Researcher: The target is a DUF3293 domain-containing protein from Pseudoalteromonas, or possibly one domain of it.

Target sequence: MENNESSLWEIYQSVALTPLRQQKTGSITMLLSVWNANGVKRTRLQNRLLARKVTKHLALKGIKYYQVWGGSESMDYRELTLVFQVKNLSQIKRFAEFAEQNAFYFVKRGQLYLANTRVNQKALKLGQLKEHTKRYPTRLLMLGKNQAVAE

Starting binder: SEEHEEAERRARSVLNRLLKAAVKAGRWYLAMRVVTVLKGGENVIDDLRRRARRARSTVAAAGVTQSEVSDALDVLRRAYRRRR

A model of the two together, with the target as the first chain:
């Protein structure tokens, strides 16, 4: 398999995240993008429909979630990212498959990990979550709600 | 044909070099557009051409010229249309 997705894999390692809420000790937190499925640019409508599909699925399962942004350090590129608790890593992979994402993140004991949805390989530890977390002016993030990909 | 396949391989090589440079530069938009085109996304070729023109230092870092990028995109567009 050509490693084109490993090239995006490299940029995913530099993800910036808006702050997460306080996490419970001993839990695993999934960070699941719901835009640009399979690492391919999608239309605004496609992204909205995918996000609705996944959030409806979580709601039907009684899973509480909230939203953050994940993307470039400046957040000039960012994807809507759902945050929710999971019991184990196999559950995480099933959610990522349902969301049509080639990769996803999770947090365990304050450490951020990047995982491949498609290939069975060990998740990559990216360091402490706080090292990937950055605060942004609310005004900047609200402007992006209308056109997050800066088109 | 053998000529078409070789031209396509060369075009993909140019785009893969651009992809590596875009990733190194942290240019998420450019990188995603390159990946989209490599995966058959004919509809974003014009957008990728425009973004590459604006990303002169990234193209230079990739070791390719602006005309090489544009030519590679034309080759891929033709290849994708032959498969339809």
């Amino acid at each position: 398999m050509e490693n084109n997705e490993s090239s995006l894999w490299e940029i995913y390692q530099s993800v910036a995240l808006t702050p997460l809420r306080q996490q419970k000790t001993g839990s695993i937190t999934m960070l699941l993008s719901v835009w640009n499925a399979n690492g391919v640019k999608r239309t605004r409508l496609q992204n909205r429909l995918l996000a609705r599909k996944v959030t409806k699925h979580l709601a039907l399962k009684g899973i509480k979630y909230y939203q953050v942004w994940g993307g470039s350090e400046s957040m000039d590129y960012r994807e809507l990212t759902l945050v929710f608790q999971v019991k184990n890593l196999s559950q995480i992979k099933r959610f990522a498959e349902f969301a049509e994402q080639n990769a996803f993140y999770f947090v365990k004991r304050g450490q951020l990990y990047l995982a491949n949805t498609r290939v069975n390989q060990k998740a990559l530890k990216l360091g402490q979550l706080k090292e990937h977390t950055k605060r942004y002016p609310t005004r900047l993030l609200m402007l992006g709600k209308n056109q997050a990909v800066a088109e | 044909s053998e000529e078409h396949e070789e031209a396509e391989r060369r075009a993909r090589s140019v785009l893969n070099r651009l992809l590596k440079a875009a990733v190194k530069a942290g240019r998420w938009y450019l990188a995603m557009r390159v990946v989209t085109v490599l995966k058959g996304g004919e509809n974003v070729i014009d957008d990728l051409r425009r973004r590459a023109r604006r990303a002169r230092s990234t193209v230079a870092a990739a070791g390719v010229t602006q005309s090489e990028v544009s030519d590679a995109l034309d080759v891929l567009r033709r290849a994708y249309r032959r498969r339809r």

Modeller: All structures and binding outcomes here are computed predictions, and none comes from an assay.

Researcher: The binder's K39, in helix 2, forms a salt bridge with target E5, hydrogen-bonds to the N38 backbone and rests against V40. What does K39R do to complex formation?

Modeller: It is predicted to be strongly disfavoured, with no reliable placement of the binder. Arginine keeps the charge, so its bulkier tip may be the difficulty, but that is a guess. The starting design remains the parent.

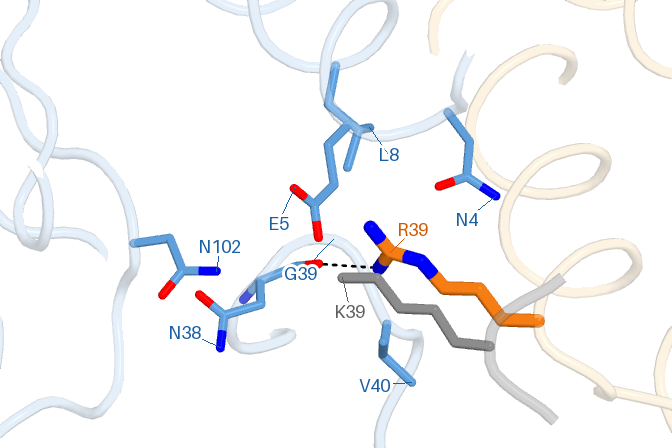
K39R near target E5, N38 and V40, with the old side chain in gray, the new one in orange and target residues in blue. The close-ups each come from a single predicted structure, whose polar contacts are dashed; only those that persist from model to model count as bonds in the text.

Researcher: The binder's loop residue R27 grazes target I11. Its Y29, in helix 2, lies against D76 and Y77 and hydrogen-bonds to the backbone of D76 and A148. Is R27Y+Y29F a help, a hindrance or neither?

Modeller: A major hindrance in the prediction, which leaves the binding position uncertain. Phenylalanine lacks tyrosine's hydrogen-bonding hydroxyl, a plausible cost, though either change could be responsible.

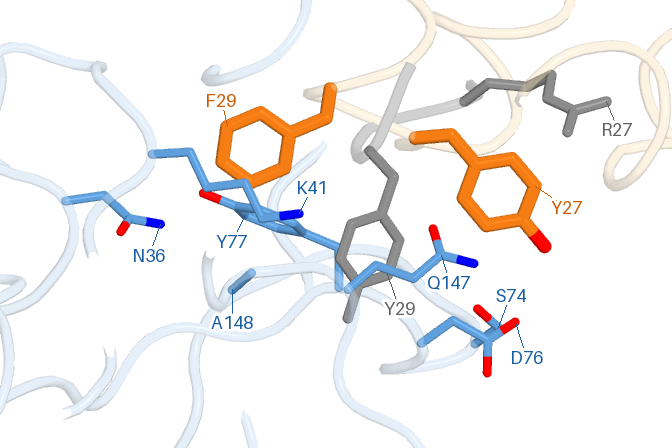
R27Y+Y29F, with target D76, Y77, Q147 and A148.

Researcher: G26, in the binder's loop, only brushes target I11, and K39 has its links to E5, N38 and V40. What would you anticipate from G26K+K39R?

Modeller: An improvement in predicted binding, and this becomes the parent. K26 lies against target S14, while R39 keeps just the hydrogen bond to the N38 backbone. Since K39R alone fares so badly, G26K appears to make the difference, perhaps by giving the loop a side chain that can reach the target.

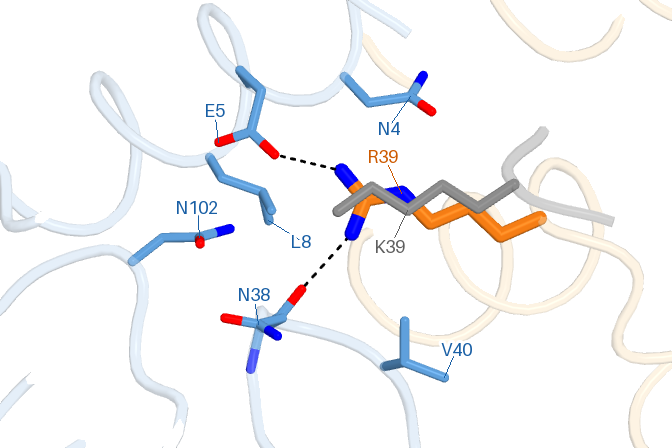
The K39R change of G26K+K39R, with target N4, E5, N38 and V40.

Researcher: W28, in binder helix 2, nestles among target I11, Y12, V15, G71, S72 and Y77. Would you expect W28F to bind less well than the parent?

Modeller: Yes, much weaker binding is expected, and no convincing complex emerges. Phenylalanine's single ring probably cannot cover this largely hydrophobic patch as tryptophan's fused rings do.

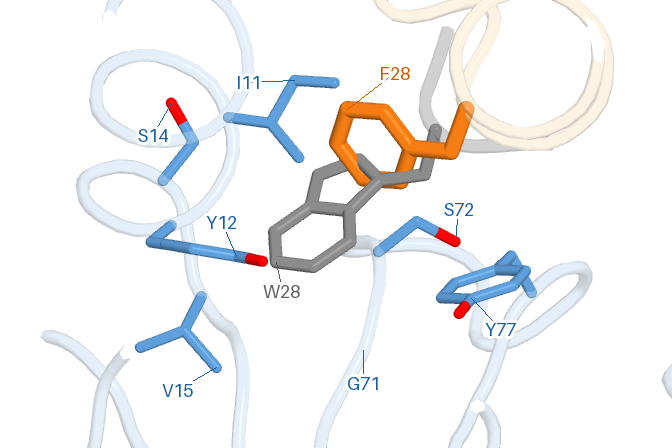
W28F among target I11, Y12, V15, G71, S72 and Y77.

Researcher: In this parent, the binder's Y29 leans on target Y77. Does Y29S bind more tightly or more loosely?

Modeller: Far more loosely, by prediction, with no settled binding arrangement. Serine offers a hydroxyl but has neither the reach nor the ring, so it probably leaves Y77 without its packing partner.

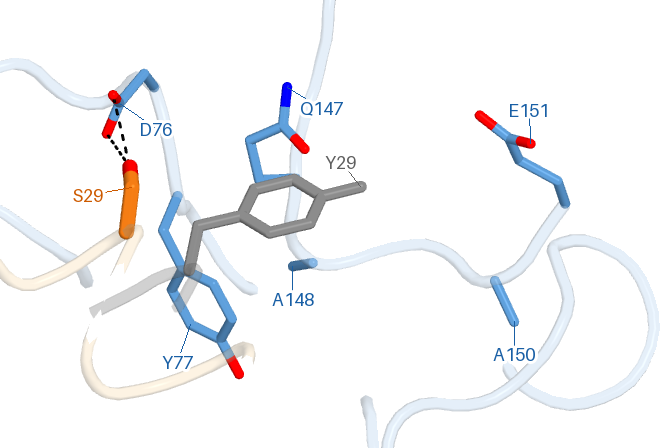
Y29S, with target D76, Y77, Q147 and A148.

Researcher: Back at the binder's W28, in its patch around target I11, Y12, V15 and Y77, is binding lost with W28H?

Modeller: Yes, predicted binding declines sharply, and the binder cannot be placed with confidence. Histidine is smaller and more polar than tryptophan. Taken with W28F, this suggests that the site needs a large ring system and that being aromatic is not enough.

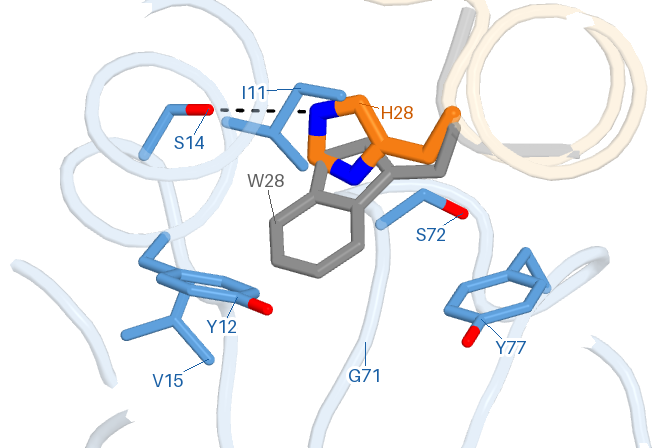
W28H among target I11, Y12, V15 and Y77.

Researcher: The binder's R27 skims target I11, and its M32, in helix 2, sits against target G39 and Y77. How does R27T+M32Q affect complex formation?

Modeller: It is predicted to be heavily disfavoured, leaving no dependable structure of the pair. Glutamine would put a polar amide where methionine offers a greasy surface to Y77. That may be the cost, but I cannot separate it from R27T.

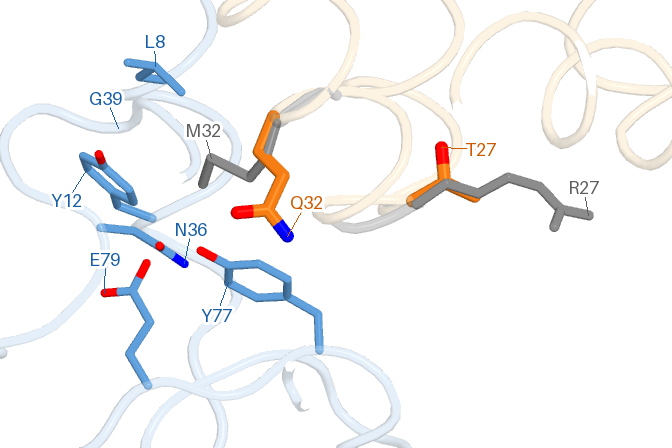
R27T+M32Q laid onto the parent's pose, with target L8, Y12, G39 and Y77.

Researcher: V23, in binder helix 1, fits against S7, E10 and I11 on a target helix. What is your verdict on V23L?

Modeller: A large hindrance, as modelled, and the way the two proteins meet becomes unclear. Leucine is hydrophobic too, but it extends further, and there may be no room for that between the helices.

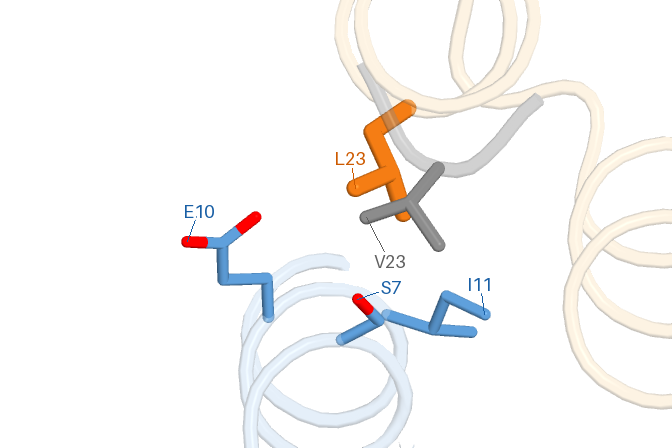
V23L facing target S7, E10 and I11.

Researcher: The binder's R39 hydrogen-bonds to the backbone of target N38, and V44, in helix 3, has only a glancing contact with target K41. What do you anticipate for R39E+V44A?

Modeller: A steep predicted decline, without a credible bound structure. Glutamate would bring negative charge near target E5 and cannot donate hydrogen bonds as arginine does. That makes R39E the likelier cause, although V44A may contribute.

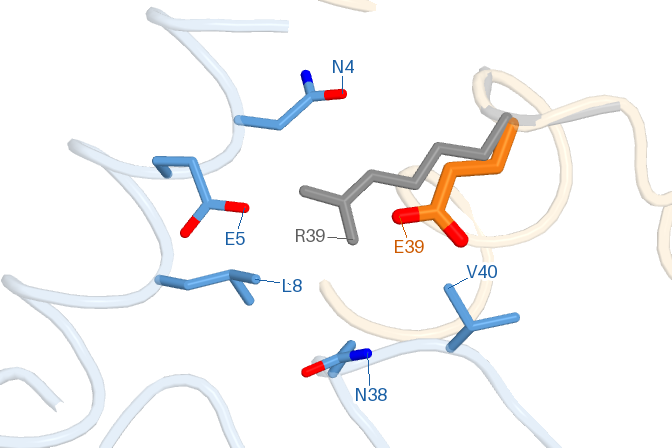
The R39E change of R39E+V44A laid onto the parent's pose, with target N4, E5, N38 and V40.

Researcher: Would R39H alone, replacing the arginine that bonds to the target's N38 backbone, be expected to bind less well than the parent?

Modeller: Yes, far weaker binding is anticipated, and the complex is poorly defined. Histidine is shorter and mostly uncharged, so it may fall short of N38 and offer little to E5. Length and positive charge seem useful here, though K39R alone shows that they do not suffice.

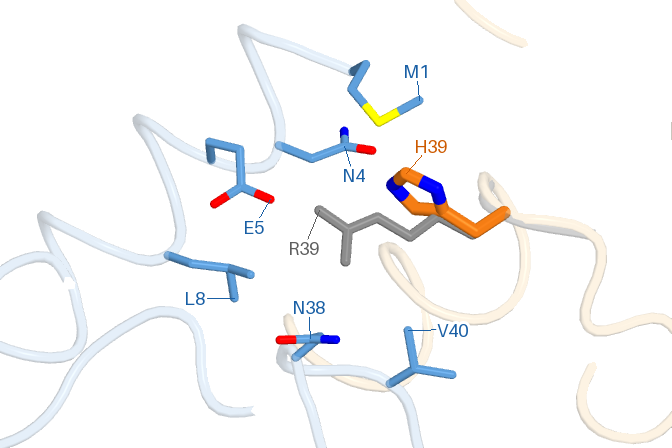
R39H laid onto the parent's pose, with target N4, E5, N38 and V40.

Researcher: Take the binder's V23 again, against target S7, E10 and I11. Is V23D tighter or looser than the parent?

Modeller: Much looser in the prediction, with no trustworthy fit to the target. Aspartate would set a negative charge beside E10 and remove a hydrophobic partner from I11. Together with V23L, this points to a need for something both compact and nonpolar.

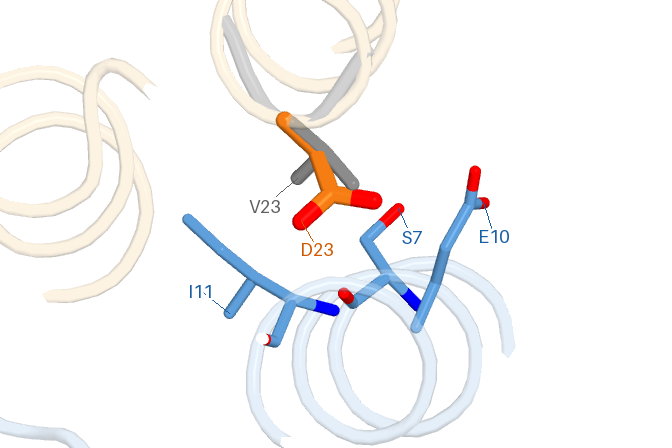
V23D laid onto the parent's pose, with target S7, E10 and I11.

Researcher: The binder's Y29 rests on target Y77. Is binding lost with Y29K?

Modeller: Yes, computed binding drops severely, and no clear binding mode remains. Lysine might seem suited to the nearby target D76, but a flexible chain probably cannot replace a flat ring against Y77.

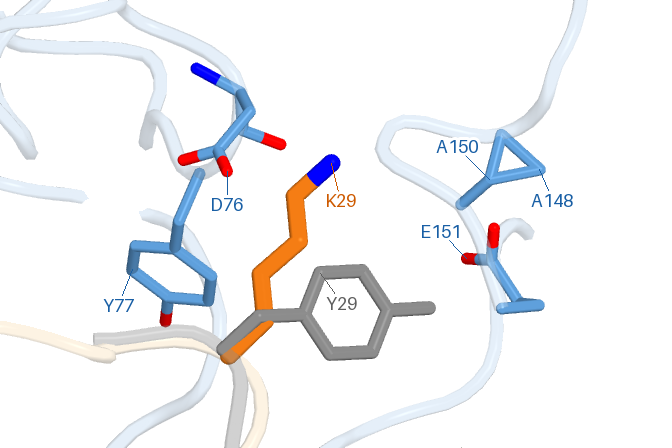
Y29K laid onto the parent's pose, with target D76, Y77, A148 and E151.

Researcher: N43, in binder helix 3, makes no lasting contact with the target. What do you predict for complex formation with N43Y?

Modeller: It is predicted to be favoured, and this candidate is the new parent. Y43 hydrogen-bonds to the backbone of target K41, and the binder's V44 now settles against that lysine. The longer side chain probably spans a gap that asparagine cannot, drawing helix 3 into the interface.

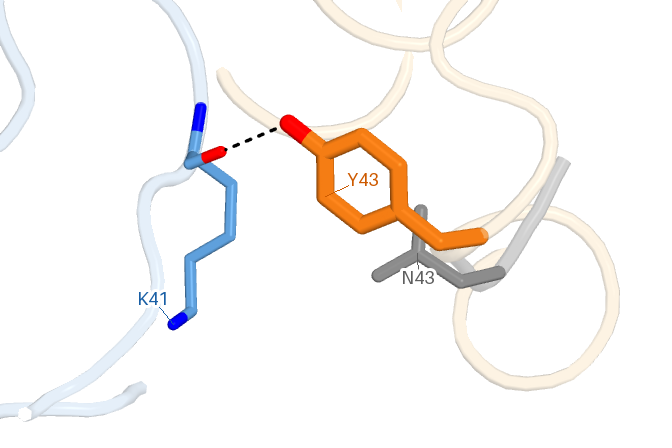
N43Y beside target K41.

Researcher: L38, in binder helix 2, also has no consistent contact with the target. Does L38R help, hinder or do neither?

Modeller: Neither, really. Predicted binding is about the same, and the parent stays. Arginine finds no regular partner on the target either, which probably explains why such a different side chain is tolerated.

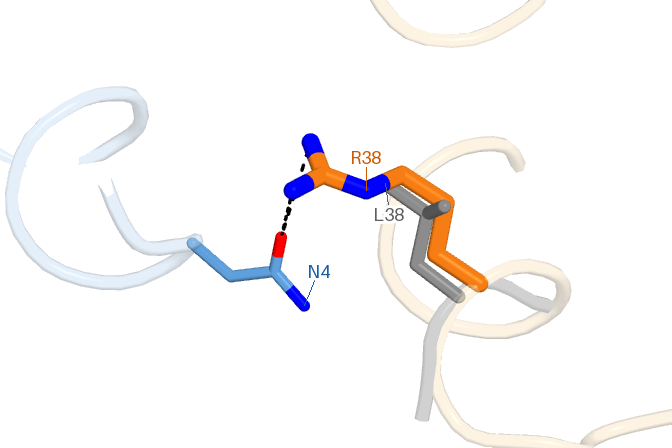
L38R, with target N4.

Researcher: The binder's loop residue K26 lies against target S14. What outcome would you anticipate from K26H?

Modeller: A large decline in predicted binding. H26 still lies against S14, so the contacts do not explain it. Lysine's charge or flexibility could matter, since merely touching S14 seems insufficient.

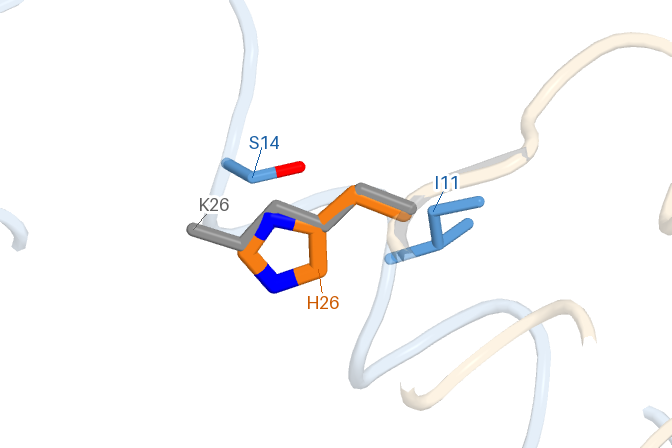
K26H, with target I11 and S14.

Researcher: R33, in binder helix 2, presses against target K41, putting like charges close together. Would you expect R33D to bind less well than the parent?

Modeller: No, I would expect much better binding, and it takes over as the parent. D33 forms a salt bridge with K41, so the likely reason is that repulsion becomes attraction. Elsewhere, the binder's Y29 gains packing on target Q147, and its R39 adds hydrogen bonds to target N4 and the G39 backbone, while V44 loses its packing on K41.

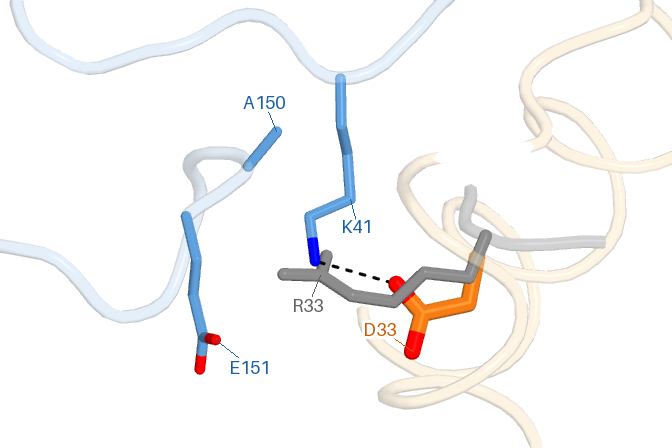
R33D, with target K41, A150 and E151.

Researcher: The binder's K26 rests on target S14. Its Y29 now packs against K41, D76, Y77, Q147 and A148, and hydrogen-bonds to the backbone of the last two. Does K26G+Y29N bind more tightly or more loosely?

Modeller: More loosely, as predicted, so the parent is kept. G26 just grazes target I11. N29 hydrogen-bonds to D76 and still meets Y77 and Q147, but lacks tyrosine's backbone bonds and its contacts with K41 and A148. The binder also loses hydrogen bonds from W28 to target S14 and from R39 to the target's G39 backbone. Both changes shrink side chains that touch the target, so either or both may account for the decline.

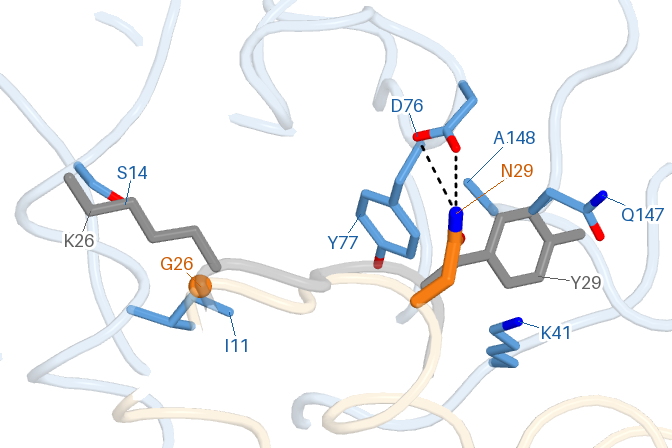
K26G+Y29N, with target I11, S14, D76, Y77, Q147 and A148.

Researcher: Which design is best overall?

Modeller: The one carrying G26K+R33D+K39R+N43Y. It is predicted to bind far better than the starting design, and its interface is modelled with confidence.

Final binder: SEEHEEAERRARSVLNRLLKAAVKAKRWYLAMDVVTVLRGGEYVIDDLRRRARRARSTVAAAGVTQSEVSDALDVLRRAYRRRR

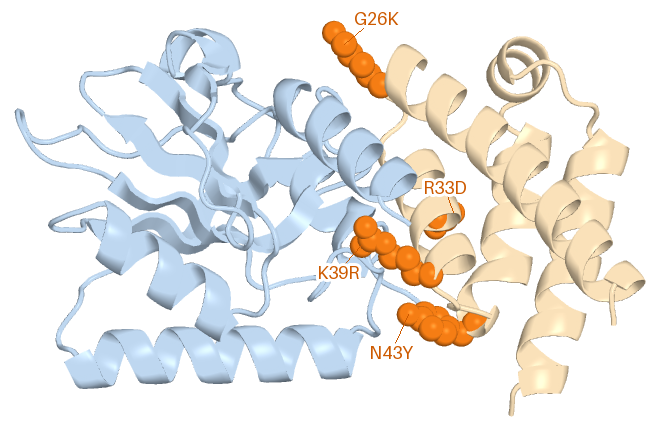
The whole final complex, with the target in pale blue, the binder in pale orange and the side chains that differ from the start as orange spheres.

Researcher: What does this target want from a binder?

Modeller: The predictions favour a centre of aromatic and nonpolar side chains. That means tryptophan at binder position 28 for the patch around target I11, Y12, V15 and Y77, tyrosine at 29 for Y77 and the backbone of Q147 and A148, and compact valine at 23 against the target helix. M32 also packs against Y77, though its only replacement comes paired with another change. L19, V35 and T36 add contacts, but no candidate tests them.

Around that centre, they favour aspartate at 33 to pair with target K41, tyrosine at 43 to reach that lysine's backbone, and lysine at 26 beside target S14. Position 39 appears to suit a long, positive hydrogen-bond donor near target E5 and N38, although arginine does well there only in designs that also carry K26. Position 38, which makes no lasting contact, tolerates arginine.

They disfavour smaller rings at 28, serine or lysine at 29, leucine or aspartate at 23, histidine at 26 or 39, and a positive charge at 33 facing target K41. Even conservative swaps at the contact positions can carry a heavy predicted cost.